User: The target is the bacterial Defence against restriction A C-terminal domain-containing protein.

Target sequence: MNTNNYIRQSAQKYHWNKYYSVMRPVSIGTHPKNGLMDFINYDTRTEVSGRMVWAELFYNRELTQKELEDFEMIRG

Starting nanobody, numbered sequentially along the chain: QVQLQESGGGLVQAGGSLRLSCTTSGFTSDDYTLSWFRQAPGEEREFVGAINAAGGSTYYADSVKGRFTISRDNAKNTFYLQMNSLKTEDTAVYYCAANDFDTSGGNAEKLIWYWGQGTQVTVSS

Computed backbone of the complex, before any changes:
């Protein structure tokens, strides 16, 4: 069983807090680490709700408005 | 060489309590999230709850909210799962787990999960 796939399925089941990365894919140091449970980098920028995004991320907490601004993320 | 080791599992009557421990080693800092998962026979591994590093915030699956509490003792590199009001449905092997970015192949674009070996909890009626 792929560990990342298992966690992703659990995130959907447990309604993790979902966010999108507007400006960049997720890598080490690019997004908040605290509470990060999973992420999916798209192969190319993808349109979601009228915005072009690089990735989706799942947190076990709500991110602050400052974190969203500082890391260029939007709520899912 | 990150290692996690659970202890404290056993047999307990429904309505009872049990405390599990997870001892960690090999982490370079205290800034990781520790999660508990469980797996009953024939079922997929299920998220139970987690405790985050900054502020020590916790998050729980709906099935255990109000009954289970996660805490940590950074001085001992130990995390706890306090399980109260246990039900037969809580019978499972319990795992502690932590995640970090995988840099082993020079690739930091995915998370790696470190798992303990598990401890059996059996709740009898």
């Amino acid at each position: 069983m792929n560990t990342n796939n298992y966690i992703r399925q659990s995130a959907q089941k447990y309604h993790w807090n979902k966010y999108y990365s507007v400006m960049r894919p997720v890598s080490i140091g690019t997004h908040p680490k605290n509470g990060l449970m999973d992420f999916i980098n798209y192969d190319t920028r993808t349109e979601v709700s009228g915005r072009m995004v690089w990735a989706e991320l799942f947190y076990n907490r709500e991110l602050t408005q400052k974190e969203l601004e500082d890391f260029e993320m939007i709520r899912g | 060489q990150v290692q996690l080791q659970e202890s404290g599992g056993g047999l307990v009557q429904a309505g009872g309590s049990l405390r599990l421990s997870c001892t960690t080693s090999g982490f370079t800092s205290d800034d990781y999230t520790l999660s508990w998962f469980r797996q009953a026979p024939g079922e997929e591994r299920e998220f139970v709850g987690a405790i985050n590093a900054a502020g020590g915030s916790t998050y729980y699956a709906d099935s255990v909210k109000g009954r289970f509490t996660i805490s940590r003792d950074n001085a001992k590199n130990t995390f706890y799962l306090q399980m109260n009001s246990l039900k037969t449905e809580d019978t499972a092997v319990y795992y502690c787990a932590a995640n970090d970015f995988d840099t082993s192949g020079g690739n930091a674009e995915k998370l790696i999960w470190y798992w303990g070996q598990g401890t059996q909890v059996t709740v009898s009626s």

All structures and outcomes here are computed predictions about the interface, not measurements.

What is the expected outcome of swapping binder threonine 33 to tyrosine and lysine 110 to glutamate?

Model: Probably diminished binding. In CDR1, Tyr33 rests against target Asn34 and Gly35, which threonine only grazes, while position 110 in CDR3 stays peripheral. Elsewhere, binder Asp31 loses its salt bridge to target Lys33, and hydrogen bonds to target Tyr14 and Asn60 disappear. These losses may outweigh the added packing.

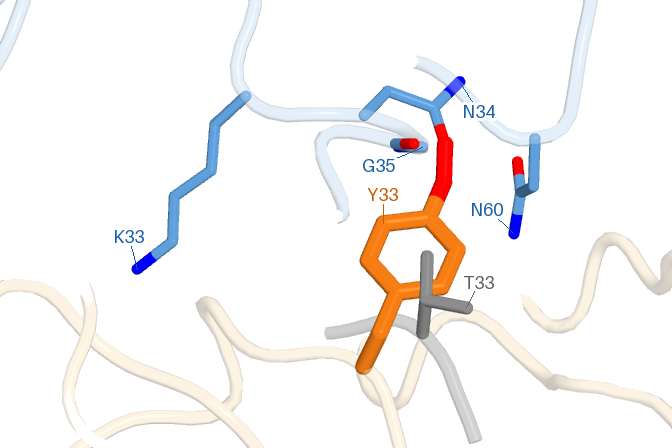
Threonine 33 to tyrosine, with the old side chain gray, the new one orange, and target Lys33, Asn34, Gly35 and Asn60 blue. Throughout, dashed lines are the polar contacts of just the one model drawn; a bond that most other predictions lack is treated as absent in the text.

User: Is threonine 103 to serine with leucine 111 to phenylalanine predicted to improve on the starting design?

Model: No, it is a predicted setback. In CDR3, Ser103 gives up a faint contact with target Ile28, and Phe111 trades target Leu36 for Met37 while staying against Asp38 and Phe39. The binder shifts and loses hydrogen bonds to target Tyr6, Tyr14 and Asn34, which a new salt bridge apparently cannot offset.

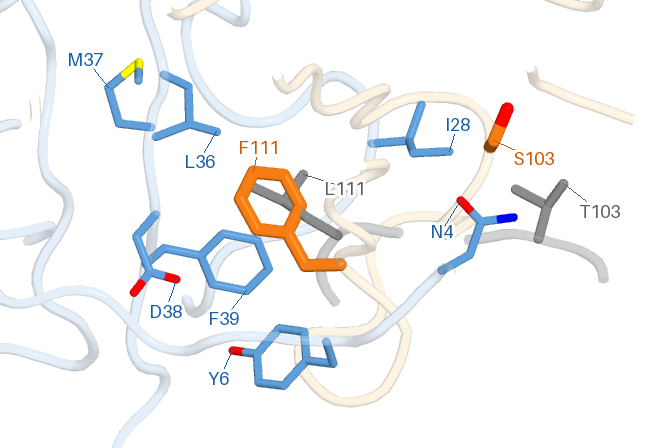
Leucine 111 to phenylalanine and threonine 103 to serine, with target Ile28 and Leu36 through Phe39.

User: Does asparagine 52 to arginine with aspartate 100 to proline weaken the interaction?

Model: Yes, the predicted interaction is far weaker. Originally, Asn52 in CDR2 hydrogen-bonds to target Asn60, and Asp100 in CDR3 forms a salt bridge with target Lys33. The variant cannot be placed reliably. Removing a negative charge and adding a positive one near that lysine may hurt, as may proline's rigidity.

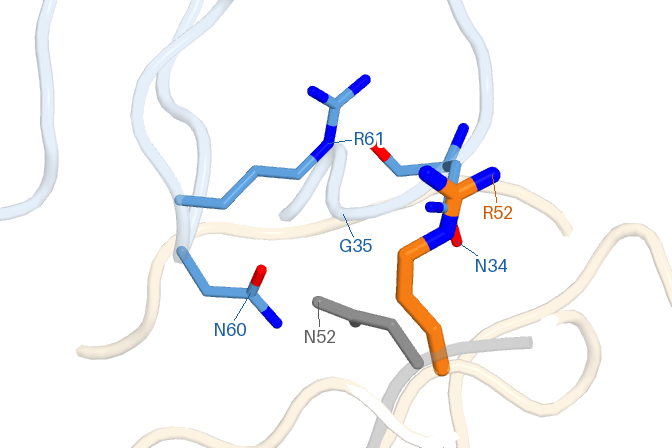
Asparagine 52 to arginine, overlaid on the earlier pose beside target Asn34, Gly35, Asn60 and Arg61.

User: Which binds more tightly, the starting design or a variant with asparagine 52 to tyrosine and glycine 55 to aspartate?

Model: The variant is predicted to, and it becomes the best design so far. In CDR2, Tyr52 exchanges the hydrogen bond to target Asn60 for packing against Asn34, whose flat amide can suit an aromatic ring. Asp55 brushes the same residue, where glycine has no steady contact. The binder repositions, gaining a salt bridge from its Glu44 to target Lys13 and losing the one from its Asp31 to target Lys33. Neither swap can take the credit alone.

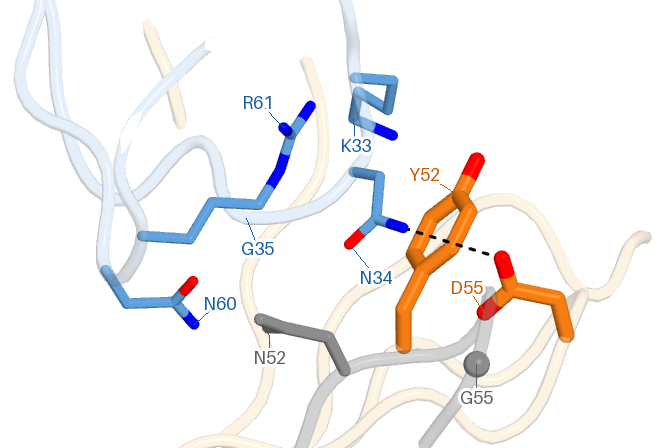
Asparagine 52 to tyrosine and glycine 55 to aspartate, with target Lys33, Asn34 and Asn60.

User: On that design, does glutamate 109 to arginine with leucine 111 to tyrosine enhance binding?

Model: Yes, predicted binding improves greatly, and both CDR3 swaps carry forward. Glu109 only skims target Phe39 and Asn41, whereas Arg109 lies against target Pro25 and makes a backbone hydrogen bond to Asn41. Tyr111 gives up leucine's backbone bond to target Asn4 but extends its packing from Asp38 and Phe39 to Lys33, Leu36 and Met37. It also hydrogen-bonds to the backbone of target Leu36. The pose shifts, restoring binder Asp31's salt bridge. Given the earlier phenylalanine result, tyrosine's hydroxyl may matter, though the accompanying swaps differ.

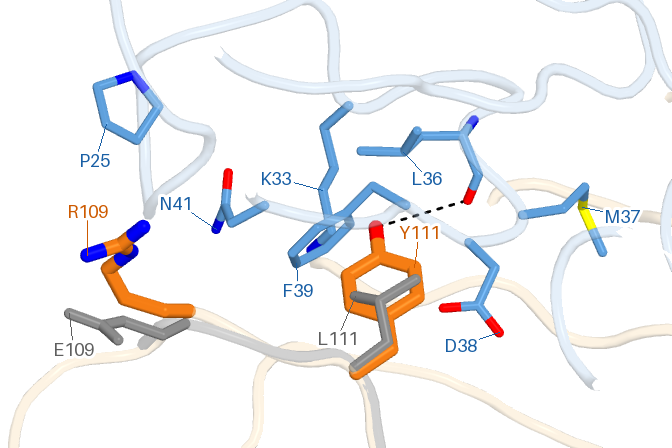
Leucine 111 to tyrosine and glutamate 109 to arginine, with target Pro25, Lys33, Leu36 through Phe39, and Asn41.

User: With tyrosine 59 to glutamate and alanine 108 to phenylalanine, does the binder still hold on as well?

Model: No, it is expected to hold on far less well. In the best design so far, Tyr59 in CDR2 hydrogen-bonds to target Asn34 and leans on Asn60 and Arg61. Ala108 in CDR3 makes a backbone hydrogen bond to target Ser27 and touches Ile28. No dependable pose emerges, so crowding by phenylalanine is only a possibility.

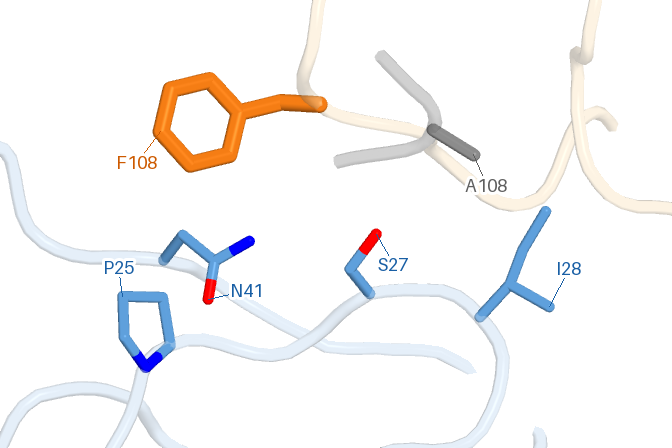
Alanine 108 to phenylalanine, overlaid on the earlier pose beside target Pro25, Ser27, Ile28 and Asn41.

User: What is the expected outcome of aspartate 55 to glutamine with lysine 110 to tryptophan?

Model: Probably much diminished binding. Binder Asp55 by now hydrogen-bonds to target Asn34, while Lys110 hardly reaches target Phe39. The variant's placement is uncertain, and these modest contacts do not explain so large a drop.

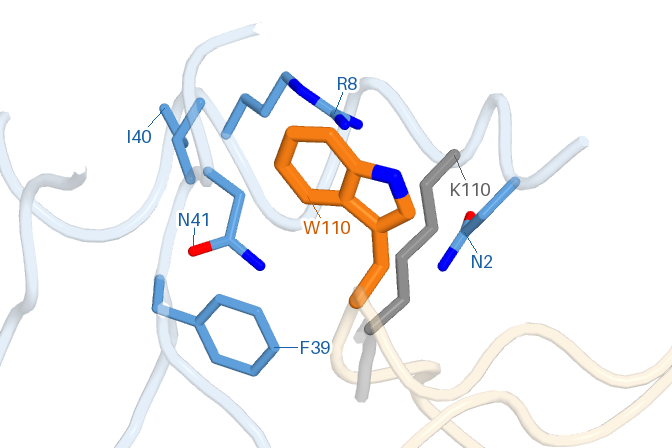
Lysine 110 to tryptophan, with target Arg8, Phe39, Ile40 and Asn41.

User: Is tyrosine 32 to phenylalanine with serine 57 to glycine predicted to improve on the best design so far?

Model: No, it is a large predicted step backward. Gly57 in CDR2 loses serine's hydrogen bond to target Asn34, and Phe32 in CDR1 loses a glancing contact with target Lys33. Binder Ala108 also lets go of target Ser27. Both swaps remove a hydroxyl, and glycine may additionally loosen its loop.

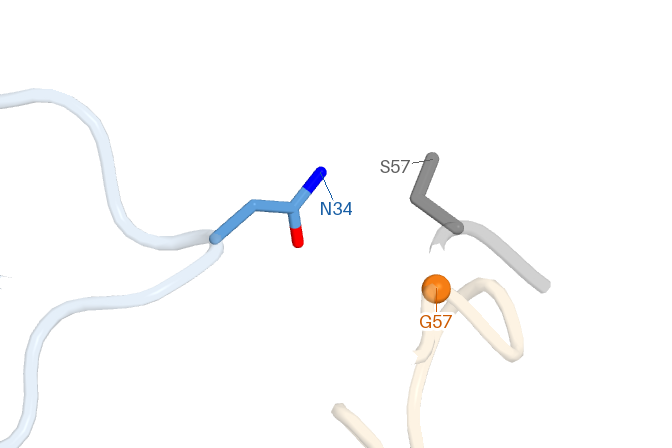
Serine 57 to glycine, with target Asn34.

User: Does arginine 109 to tyrosine with tyrosine 111 to glutamate weaken the interaction?

Model: Yes, the modelled interaction weakens sharply. The swaps replace the side chains covering target Pro25 and Leu36 through Phe39, and no trustworthy pose shows the new contacts. Glutamate would put a negative charge near target Asp38, which plausibly repels it.

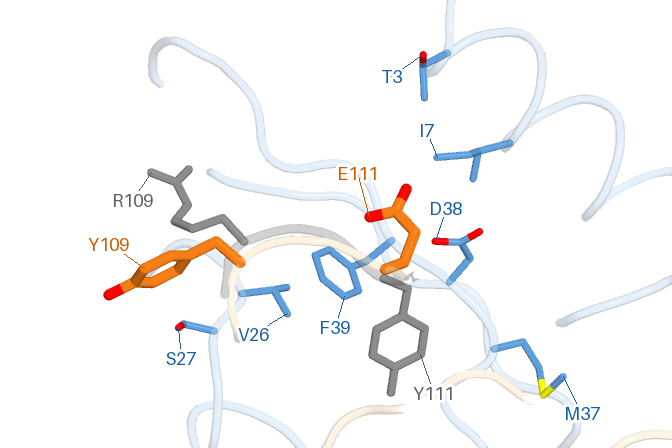
Tyrosine 111 to glutamate and arginine 109 to tyrosine, overlaid on the earlier pose beside target Val26, Met37, Asp38 and Phe39.

User: Compare tyrosine 52 to aspartate plus alanine 108 to proline with the best design so far. Which binds more tightly?

Model: The best design so far, by a wide predicted margin. Asp52 still meets target Asn34 but lacks tyrosine's packing against Lys33. Pro108 only grazes target Val26 through Ile28 and loses the backbone hydrogen bond to Ser27, perhaps because proline constrains the loop and has no amide hydrogen. Binder Asp31's salt bridge also goes.

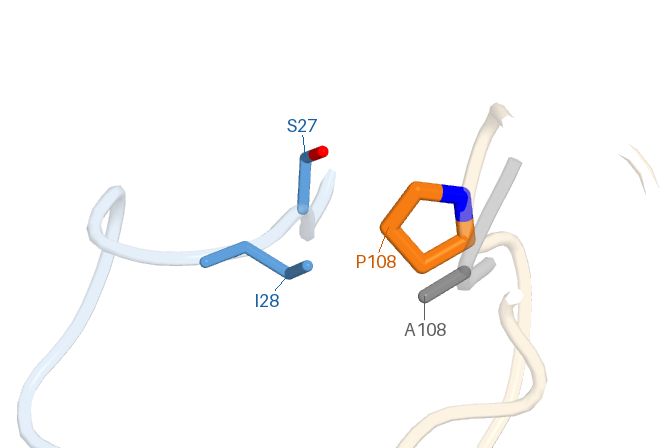
Alanine 108 to proline, with target Ser27 and Ile28.

User: Does asparagine 99 to tyrosine with arginine 109 to phenylalanine enhance binding?

Model: No, predicted binding falls greatly. In CDR3, Tyr99 replaces a hydrogen bond to the backbone of target Met37 with one to that of Phe39, and lies along that stretch. Phe109 touches target Pro25 and Val26 but loses the bond to Asn41. The binder shifts, and its framework Phe37 leaves target Tyr14 and Trp16, so local gains seem to cost packing elsewhere.

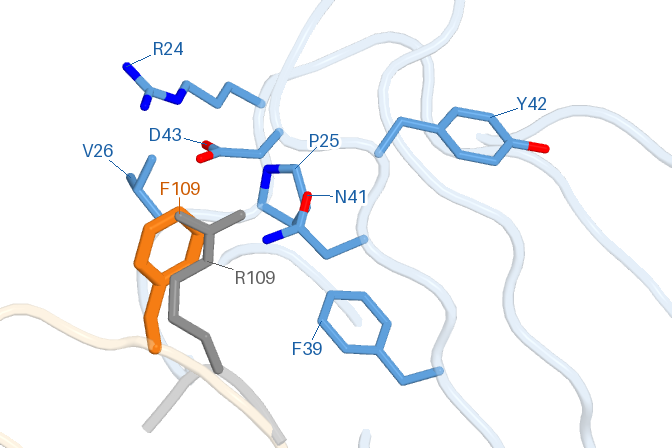
Arginine 109 to phenylalanine, with target Pro25, Val26, Phe39 and Asn41.

User: With arginine 109 to phenylalanine and tyrosine 111 to serine, does the binder hold on as well as before?

Model: No, it is predicted to hold on less well. Phe109 keeps the backbone bond to target Asn41 but leaves Pro25. Ser111 retains only target Phe39 from tyrosine's broad packing, though its new hydrogen bond to target Asp38 may soften the loss.

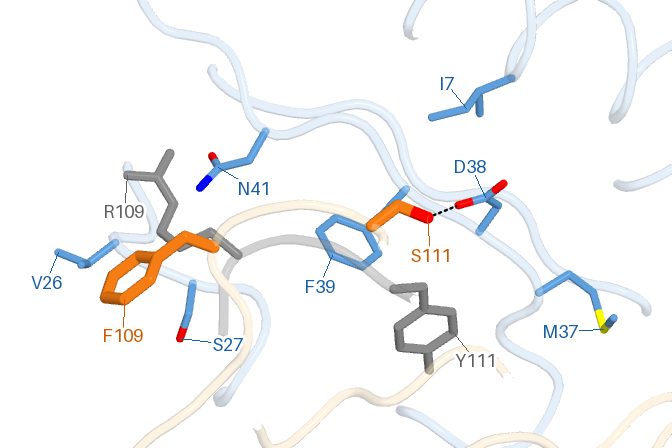
Arginine 109 to phenylalanine and tyrosine 111 to serine, with target Met37, Asp38, Phe39 and Asn41.

User: What is the expected outcome of tyrosine 52 to phenylalanine with threonine 103 to asparagine?

Model: Probably far weaker binding. Tyr52 sits against target Lys33 and Asn34, and Thr103 just brushes target Ile28. The variant has no reliable pose, and the contacts do not explain why such mild swaps cost so much.

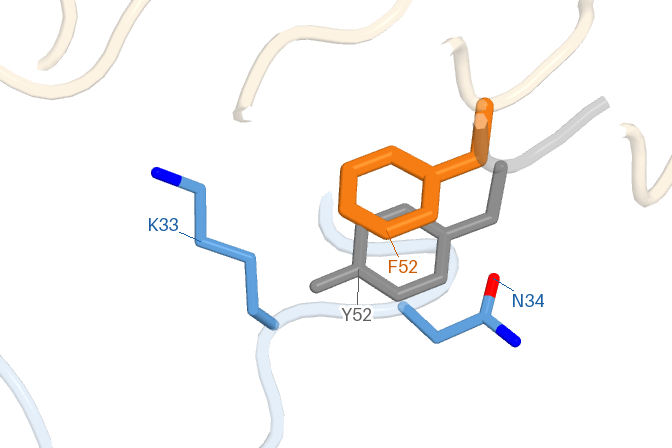
Tyrosine 52 to phenylalanine, with target Lys33 and Asn34.

User: Is phenylalanine 101 to methionine with tyrosine 111 to alanine predicted to be an improvement?

Model: No, it is a major predicted setback. Phe101 in CDR3 spans target Val26, Ser27, Ile28, Lys33 and Phe39, whereas methionine reaches only Leu36 and Phe39. Ala111 keeps just target Asp38 and Phe39. The binder moves, and its Asp100 loses the salt bridge to target Lys33. The two rings likely fill this surface better than their replacements.

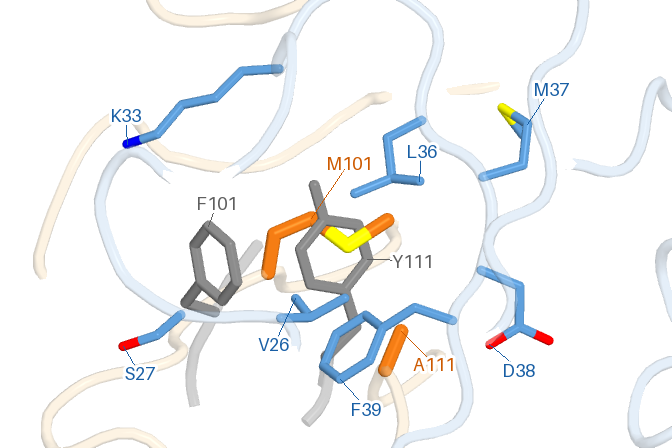
Phenylalanine 101 to methionine and tyrosine 111 to alanine, with target Val26, Ser27, Lys33 and Leu36 through Phe39.

User: Does alanine 50 to serine with tyrosine 59 to glutamate weaken the interaction?

Model: Yes, the computed interaction weakens. Ser50 in CDR2 turns a faint contact with target Asn60 into a hydrogen bond, and Glu59 stays against target Asn60 and Arg61. However, binder positions 55 and 59 both lose their hydrogen bonds to target Asn34, and binder Asp31 loses its salt bridge, which may matter more.

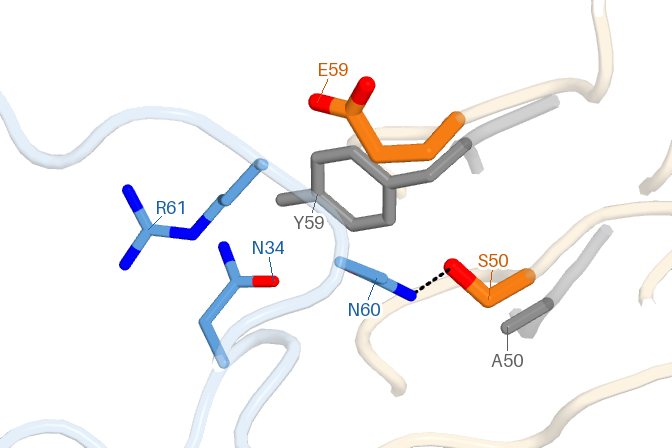
Tyrosine 59 to glutamate and alanine 50 to serine, with target Asn34, Asn60 and Arg61.

User: Does tyrosine 32 to alanine with arginine 109 to lysine enhance binding?

Model: No, expected binding drops steeply. Arg109 engages target Pro25 and Asn41, while Tyr32 scarcely meets target Lys33. The variant's contacts are uncertain. Lysine preserves the charge, so arginine's shape may matter, or Tyr32 may support its own loop.

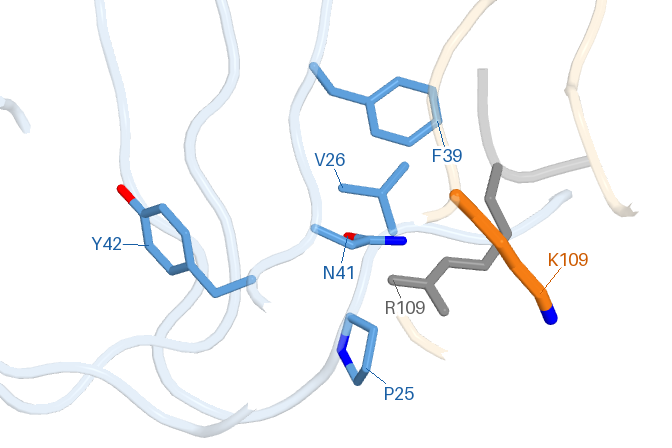
Arginine 109 to lysine, with target Pro25, Val26, Phe39 and Asn41.

User: With tyrosine 59 to leucine and tryptophan 113 to valine, does the binder still hold on as well?

Model: No, its predicted hold is far weaker. Tyr59 hydrogen-bonds to target Asn34, and Trp113 in CDR3 rests on target Trp16 and Met37 while hydrogen-bonding to Asp38. The variant cannot be positioned with confidence, but neither new side chain offers a ring or a hydrogen-bonding group, which may explain the loss.

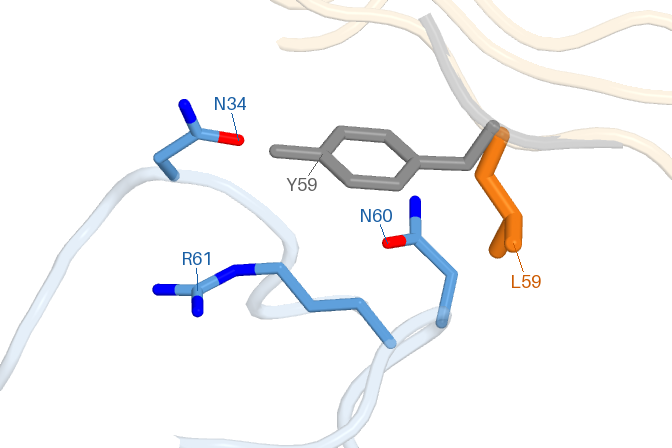
Tyrosine 59 to leucine, overlaid on the earlier pose beside target Asn34, Asn60 and Arg61.

User: Which design is best overall?

Model: The design from the fifth step, carrying asparagine 52 to tyrosine, glycine 55 to aspartate, glutamate 109 to arginine and leucine 111 to tyrosine. It is predicted to bind far better than the start, with a confidently modelled interface.

Final sequence: QVQLQESGGGLVQAGGSLRLSCTTSGFTSDDYTLSWFRQAPGEEREFVGAIYAADGSTYYADSVKGRFTISRDNAKNTFYLQMNSLKTEDTAVYYCAANDFDTSGGNARKYIWYWGQGTQVTVSS

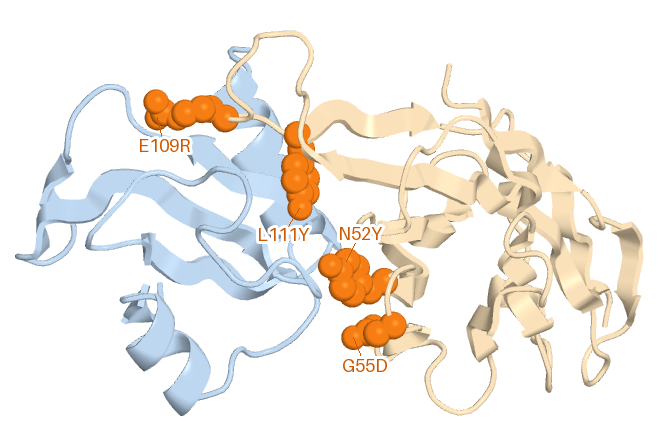
The whole final complex, with the target pale blue, the binder pale orange, and side chains that differ from the start as orange spheres.

User: What does this target want from a binder?

Model: The predictions favor an aromatic CDR3, with Phe101, Tyr111 and Trp113 covering target Val26 through Ile28 and Leu36 through Phe39, and the latter two adding hydrogen bonds. Nearby, they favor a small Ala108 at target Ser27 and a long Arg109 against target Pro25.

Around target Lys33 and Asn34, they favor acidic binder Asp31 and Asp100 for salt bridges, Tyr52 for packing, and polar Asp55, Ser57 and Tyr59 for hydrogen bonds. In the framework, aromatic Phe37 and Phe47 cover target Tyr14 and Trp16, and Glu44 pairs with target Lys13.

They disfavor replacing the binder's interface rings with small or acidic side chains, putting phenylalanine or proline at its position 108, and gaining local contacts at the expense of those around target Lys33 and Asn34. Every step pairs two swaps, so each single-position preference remains an inference.